# Designing a minibinder for a phage head-tail joining domain

Target sequence: MNLHAALDLHRDTLRGLSTKVTYGRGTARVIVTAFRDATRSAEGDESGGVVSVRTDDWIVDRADLVLEGALIEPRAGDVIREAVDGGVNVYEVVAIAGQPPARPSGNDPRRLRIHTQWIATEAPS

Starting binder, 64 residues: QLRLNGYPIPIDVEKLEKLAKILKDLGVTVTVDIKEVDGYYEPTFRYTFKDGSIDEDTFLVPIQ

Folding the sequences together gives this model.
């Protein structure tokens, strides 16, 4: 196995750190498999300085984003819910620091990177 | 059940370890550091190349 193949396979194996999350828009929801990552961006503040902006990212298969029978594109204000021990983490899809709400993930145009920020942890249902 | 450095992270650790050995033979060292952050494990995988350059991938994995 050559170096590039071994690197690619190691990185592809890490993308197996996927989990089931609920993607929602209004009352519509779908359970999707998502891989967790992060994006850091630079943004100017009102005082002329530079602020590092970080989003919590979710890499999903585009084909899985089906709400009420229709394939959708992520939109700012959509919500990802992640069940954890002791509650549900809630993340809002955001378009900040010049980034769209989602973009193609790396070299795989069939996958989207969805940018979110945590907004709440809800009690278990 | 999969465990990465003793953490219950749902990943094919055996495959990762085999690939890390192959990468080391090819001159790339793979290391992992895991932090616990606000109900998540935060593993960072670092690839150190022969020329000294470094590439990192960081993940957030919910704690069960």
């Amino acid at each position: 196995m050559n170096l590039h193949a071994a690197l690619d396979l190691h990185r592809d194996t890490l993308r197996g750190l996927s989990t089931k999350v609920t993607y929602g828009r209004g009352t519509a929801r779908v359970i999707v498999t998502a891989f967790r990552d992060a994006t850091r961006s630079a943004e100017g503040d009102e005082s002329g300085g530079v602020v590092s902006v970080r989003t919590d990212d979710w890499i999903v298969d585009r084909a899985d984003l089906v709400l009420e029978g229709a394939l959708i594109e992520p939109r700012a204000g959509d919500v990802i819910r992640e069940a954890v021990d002791g509650g549900v983490n809630v993340y809002e899809v955001v378009a900040i620091a010049g980034q769209p709400p989602a973009r193609p993930s790396g070299n795989d145009p069939r996958r989207l990177r969805i940018h979110t920020q945590w907004i709440a942890t809800e009690a278990p249902s | 059940q999969l465990r990465l450095n003793g953490y219950p992270i749902p990943i094919d650790v055996e495959k990762l370890e085999k690939l890390a050995k192959i990468l080391k033979d090819l001159g790339v060292t793979v290391t992992v550091d895991i932090k616990e952050v606000d109900g998540y494990y935060e593993p960072t995988f670092r690839y150190t190349f022969k020329d000294g350059s470094i590439d990192e991938d960081t993940f957030l994995v919910p704690i069960q």

The target is a phage head-tail joining protein domain-containing protein from Phycisphaerae bacterium RAS1. The site includes its largely helical N-terminal stretch, Met1 to Leu17, and neighboring strand residues such as Phe35, Arg36, Asp37 and Ile59.

All structures and outcomes here are computed, and none has been measured in an assay. Each design is compared with the parent, the best design so far, which is replaced only where stated.

## The binder's strands and tail

Q: Binder Tyr47, on strand 2, lies against target Leu7, His10 and Arg11 and hydrogen-bonds to His10. What does Y47E do?

A: It is predicted to impair binding, and no reliable complex emerges. Glutamate probably cannot replace the ring's broad contact with the target helix, even with a positive arginine nearby.

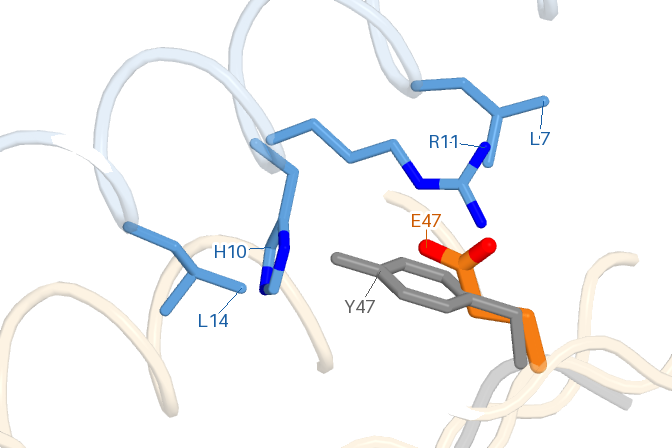
Y47E is overlaid on the parent's pose beside target Leu7, His10, Arg11 and Leu14, with the old side chain gray, the new orange and the target blue. Dashes in these pictures mark polar contacts in a single prediction; the description keeps to bonds found in a majority of the models.

Q: Binder Ile63, in the tail, makes no lasting target contact. What follows from I63V?

A: Predicted binding is essentially unchanged. Valine also stays clear of the target, which likely explains why trimming this side chain matters little.

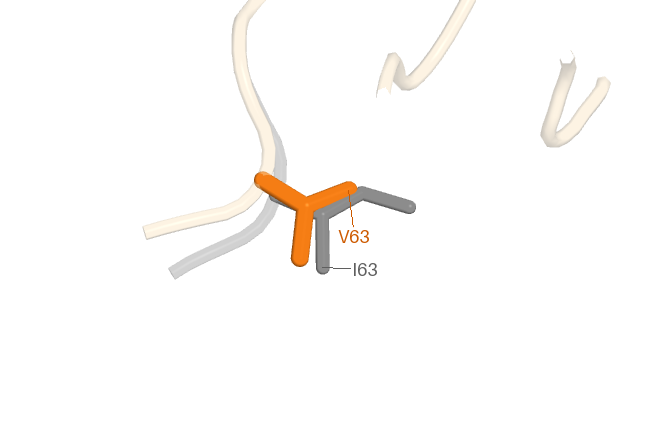
I63V is shown with the parent overlaid on the new pose and no target residue in range.

Q: Binder Phe59, on strand 3, meets target Leu14, Leu17 and Phe35. How does F59V fare?

A: The mutation is predicted to impair binding and leaves the binder's placement uncertain. Valine is hydrophobic too, but may be too short to cover this patch.

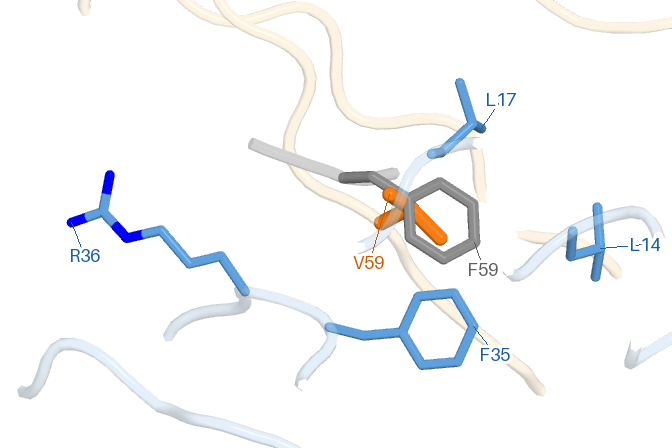
F59V is shown with target Leu14, Leu17, Phe35 and Arg36.

## The binder's helix and adjoining sheet

Q: Binder Leu16, in the helix, rests on target His10, Thr13 and Leu14. What does L16Y do?

A: It is predicted to improve binding, and this design becomes the parent. Tyr16 keeps the His10 and Leu14 contacts. Elsewhere, binder Pro10 and Phe45 gain contact with target Leu17, and binder Val30 replaces Phe45 against target His10. The larger ring may help the surfaces settle together.

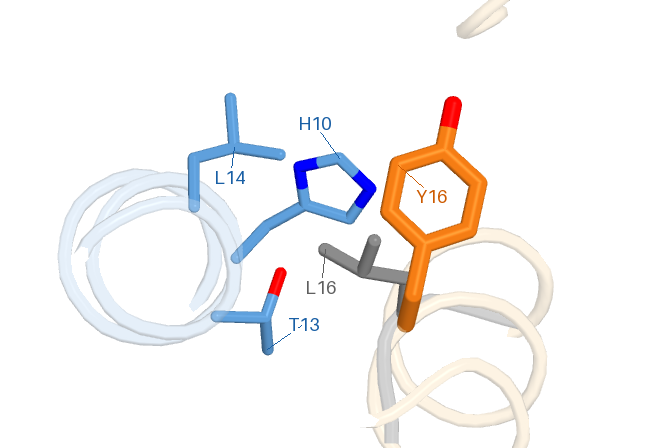
L16Y is shown with target His10, Thr13 and Leu14, the parent overlaid on the new pose.

Q: Binder Lys15, also in the helix, leans on target Thr13. What is the effect of K15E?

A: This charge reversal is predicted to impair binding severely, with no dependable bound arrangement. Repulsion from nearby target Asp12 is a plausible cause.

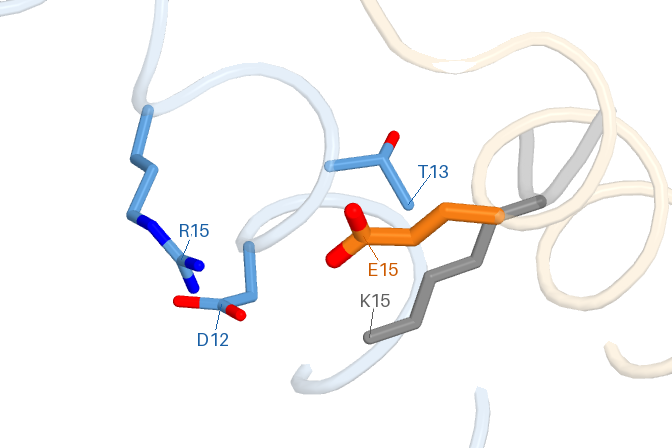
K15E is overlaid on the parent's pose beside target Asp12, Thr13 and Arg15.

Q: Binder Asp12, in a loop, grazes target Thr13. On binder strand 2, Phe45 contacts target Leu14 and Leu17, while Arg46 has no regular target partner. What about D12S/F45Y/R46Y?

A: Together they are predicted to impair binding greatly, and the binder cannot be placed reliably. A hydroxyl at position 45 may suit the leucine patch poorly, but any of the mutations could contribute.

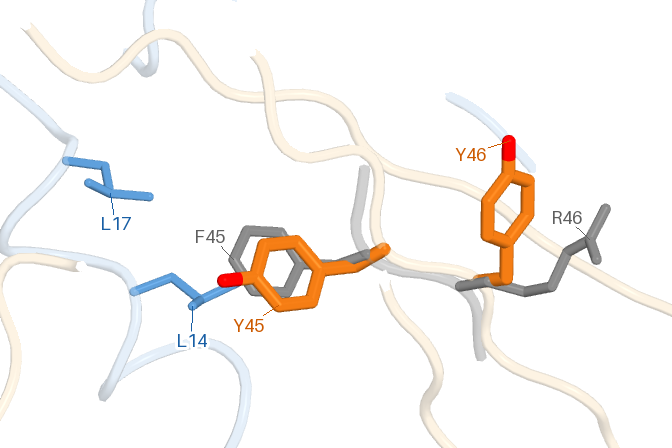
F45Y/R46Y is overlaid on the parent's pose beside target Leu14 and Leu17.

Q: Binder Leu19, in the helix, contacts target Leu9 and His10. Binder Tyr40, on strand 2, brushes target Arg36, and binder Thr58, on strand 3, sits against target Asp37. How does L19T/Y40F/T58R fare?

A: The combination is predicted to improve binding greatly and becomes the parent. Thr19 keeps leucine's partners, and Phe40 settles against Arg36. Arg58 forms a salt bridge with Asp37 and a hydrogen bond to the backbone of target Ala38, although it approaches the like charge of target Arg113. These polar bonds may explain the gain, but this design isolates no mutation.

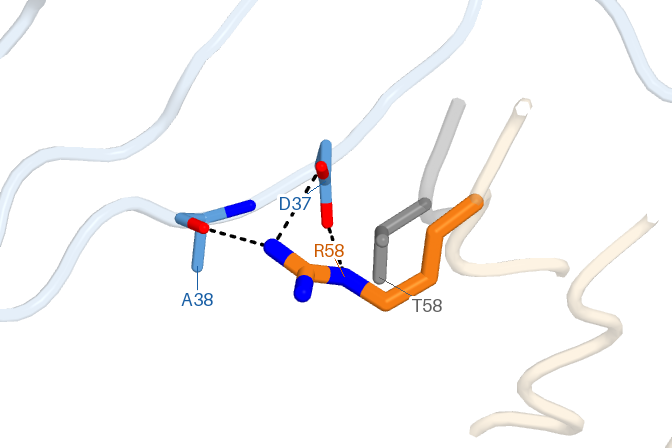
T58R is shown with target Asp37 and Ala38.

Q: Binder Ile11, in a loop, covers target Leu14 and Leu17. Binder Phe40 meets target Arg36, and binder Phe59 meets target Leu17, Phe35 and Ile59. What does I11R/F40L/F59Q do?

A: It is predicted to impair binding sharply, and no trustworthy complex results. Placing charged and polar groups against hydrophobic surface is the likely problem, though the separate effects are unknown.

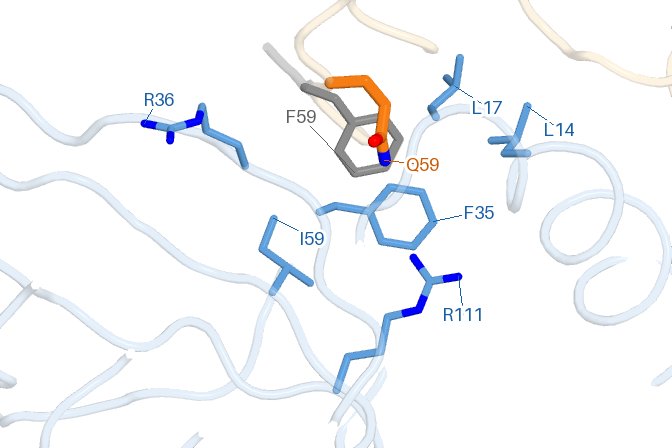
F59Q is overlaid on the parent's pose beside target Leu14, Leu17, Phe35, Arg36, Ile59 and Arg111.

Q: Binder Leu26, near the helix's end, touches target Leu3. Binder Phe40 lies on target Arg36, and binder Arg58 bonds to target Asp37 and Ala38. What follows from L26D/F40Y/R58T?

A: These mutations are predicted to impair binding greatly. Asp26 only skims the target's N-terminus, and Tyr40 retains Arg36, while Thr58 just reaches Asp37. Lost hydrophobic contact and lost arginine bonds could both matter.

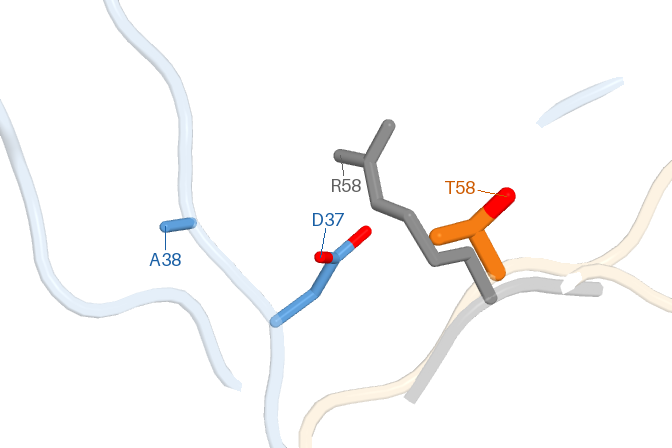
R58T is shown with target Asp37 and Ala38.

Q: In this parent, binder Lys15 only lightly touches target Thr13. How does K15D fare?

A: It is predicted to impair binding, even though Asp15 makes fuller contact with Thr13. As with glutamate, a negative charge near target Asp12 may be unfavorable.

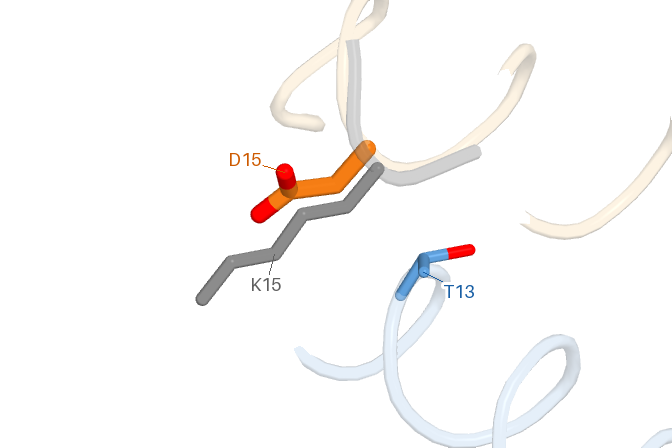
K15D is shown with target Thr13.

## Contacts across the target's strands and helical stretch

Q: Binder Arg58 pairs with target Asp37 and bonds to the Ala38 backbone, close to target Arg113. What does R58S do?

A: Serine is predicted to impair binding. It makes only glancing contact with target Asp37 and Ile59. This single mutation suggests that arginine's bonds outweigh any repulsion from Arg113.

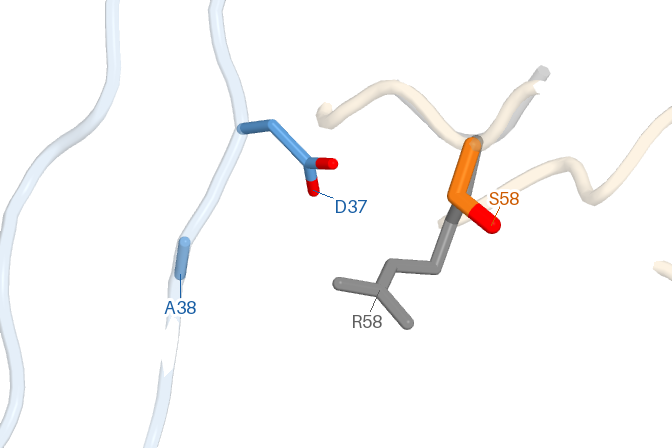
R58S is shown with target Asp37 and Ala38.

Q: Binder Pro43, on strand 2, grazes target Leu17. What is the effect of P43L?

A: It is predicted to improve binding, giving a new parent. Leu43 still only grazes Leu17, so direct contact does not explain the gain. A salt bridge appears between binder Asp38 and target Arg40. Proline lacks a backbone NH, so replacing it may let the strand sit more favorably.

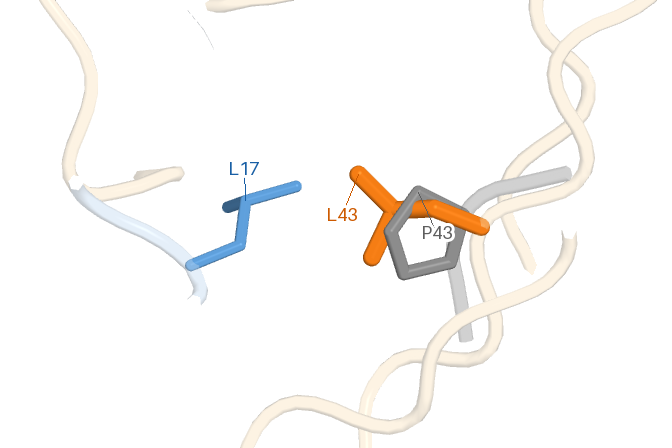
P43L is shown with target Leu17.

Q: Binder Leu26 touches target Leu3, and binder Phe45 covers target Leu14 and Leu17. Binder Asp57, on strand 3, forms salt bridges with target Arg11 and Arg111. What about L26Q/F45H/D57H?

A: The set is predicted to impair binding severely. Gln26 keeps Leu3 and hydrogen-bonds to the target backbone at Met1 and Leu3. His45 retains only Leu14, and His57 contacts target Ile59 without the salt bridges. The lost charge pairing and hydrophobic cover probably outweigh the new bonds, but no single mutation can be blamed.

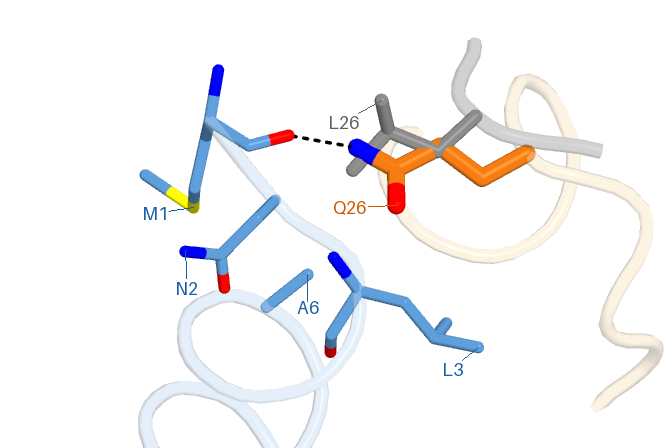
L26Q is shown with target Met1, Asn2, Leu3 and Ala6.

Q: Binder Arg58 now lies against target Asp37 as well as bonding to it and to Ala38. How does R58Y fare?

A: Tyrosine is predicted to impair binding greatly. It rests on Asp37 and makes a backbone hydrogen bond with it, but the salt bridge and Ala38 bond disappear. Bulk apparently cannot substitute for arginine's charged tip.

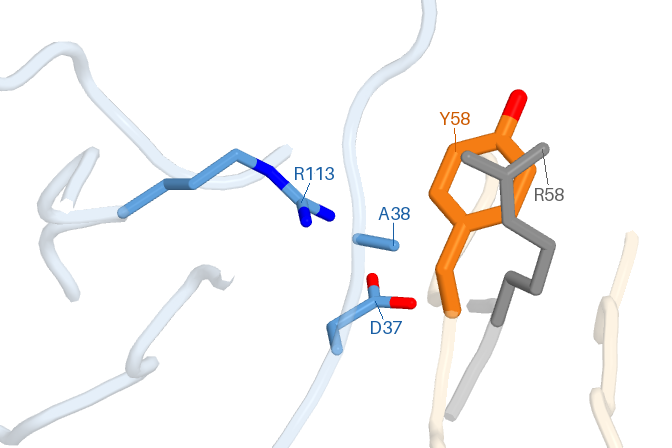
R58Y is shown with target Asp37, Ala38 and Arg113.

Q: Binder Thr19 contacts target Leu9 and His10. What does T19F do?

A: Predicted binding stays about level. Phe19 keeps both partners and adds target Thr13, while binder Asp38 loses its salt bridge with target Arg40. Extra local contact seems to bring no net benefit.

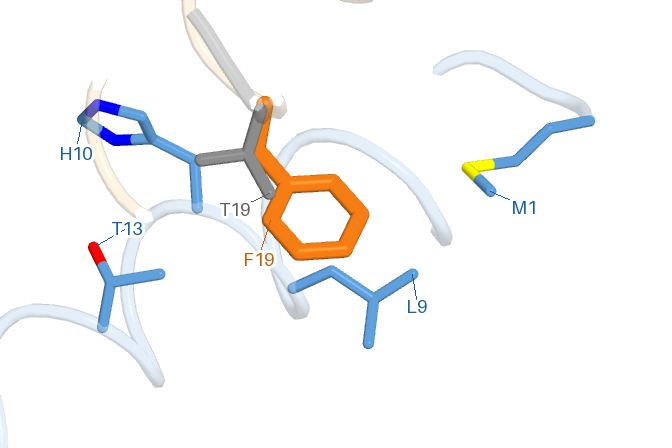
T19F is shown with target Met1, Leu9, His10 and Thr13.

Q: Binder Tyr16 covers target His10 and Leu14, binder Phe40 meets target Arg36, and binder Arg58 engages target Asp37 and Ala38. What follows from Y16L/F40Y/R58T?

A: Restoring these starting residues is predicted to impair binding greatly. Leu16 contacts target His10, Thr13 and Leu14, Tyr40 adds a hydrogen bond to Arg36, and Thr58 merely rests on Asp37. Earlier single mutations suggest that positions 16 and 58 both contribute, while position 40's role remains unresolved.

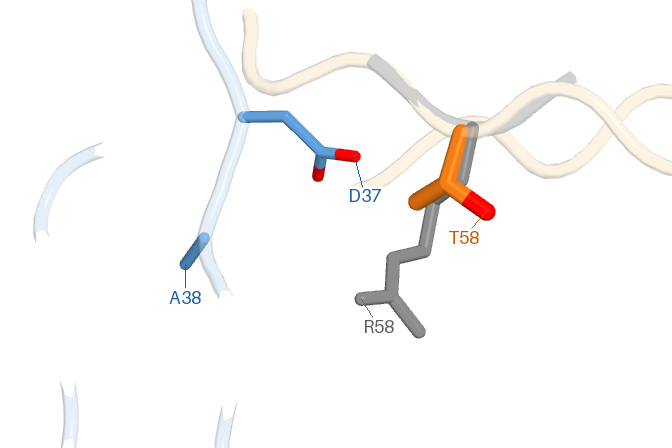
R58T is shown with target Asp37 and Ala38.

Q: With binder Thr19 against target Leu9 and His10, how does T19A fare?

A: Predicted binding hardly changes. Ala19 reaches both partners, so this position appears tolerant of side-chain size.

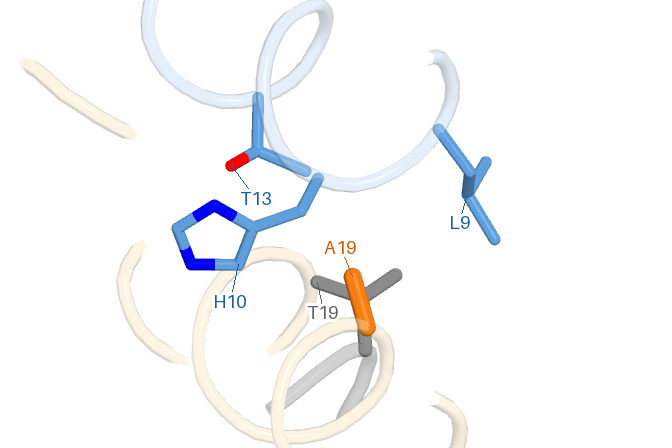
T19A is shown with target Leu9, His10 and Thr13.

## The whole interface

The best design carries L16Y/L19T/Y40F/P43L/T58R. Together these are predicted to improve binding greatly over the start, and the interface is modelled with confidence.

Final sequence: QLRLNGYPIPIDVEKYEKTAKILKDLGVTVTVDIKEVDGFYELTFRYTFKDGSIDEDRFLVPIQ

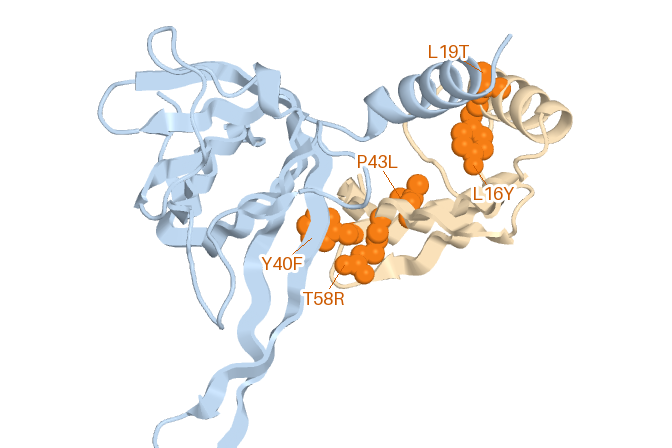
The final complex shows the target in pale blue, the binder in pale orange and the mutated side chains as orange spheres.

The predictions favor a hydrophobic, aromatic binder face. Tyr16 and Tyr47 lie against target His10 and neighboring leucines, and a large ring at binder position 59 covers target Phe35. Binder Ile11, Leu26 and Phe45 extend this face, though they were changed only alongside other residues.

Around it, the predictions favor complementary charges, most clearly binder Arg58 against target Asp37. Binder Asp38, Asp55 and Asp57 pair with target arginines, but their individual value is untested. Leucine is preferred to proline at binder position 43, while position 19 accepts alanine, threonine or phenylalanine. In the binder, the predictions argue against acids at 15 or 47, valine at 59, replacing Arg58 and, more tentatively, adding polar groups at 11, 26, 45 or 59.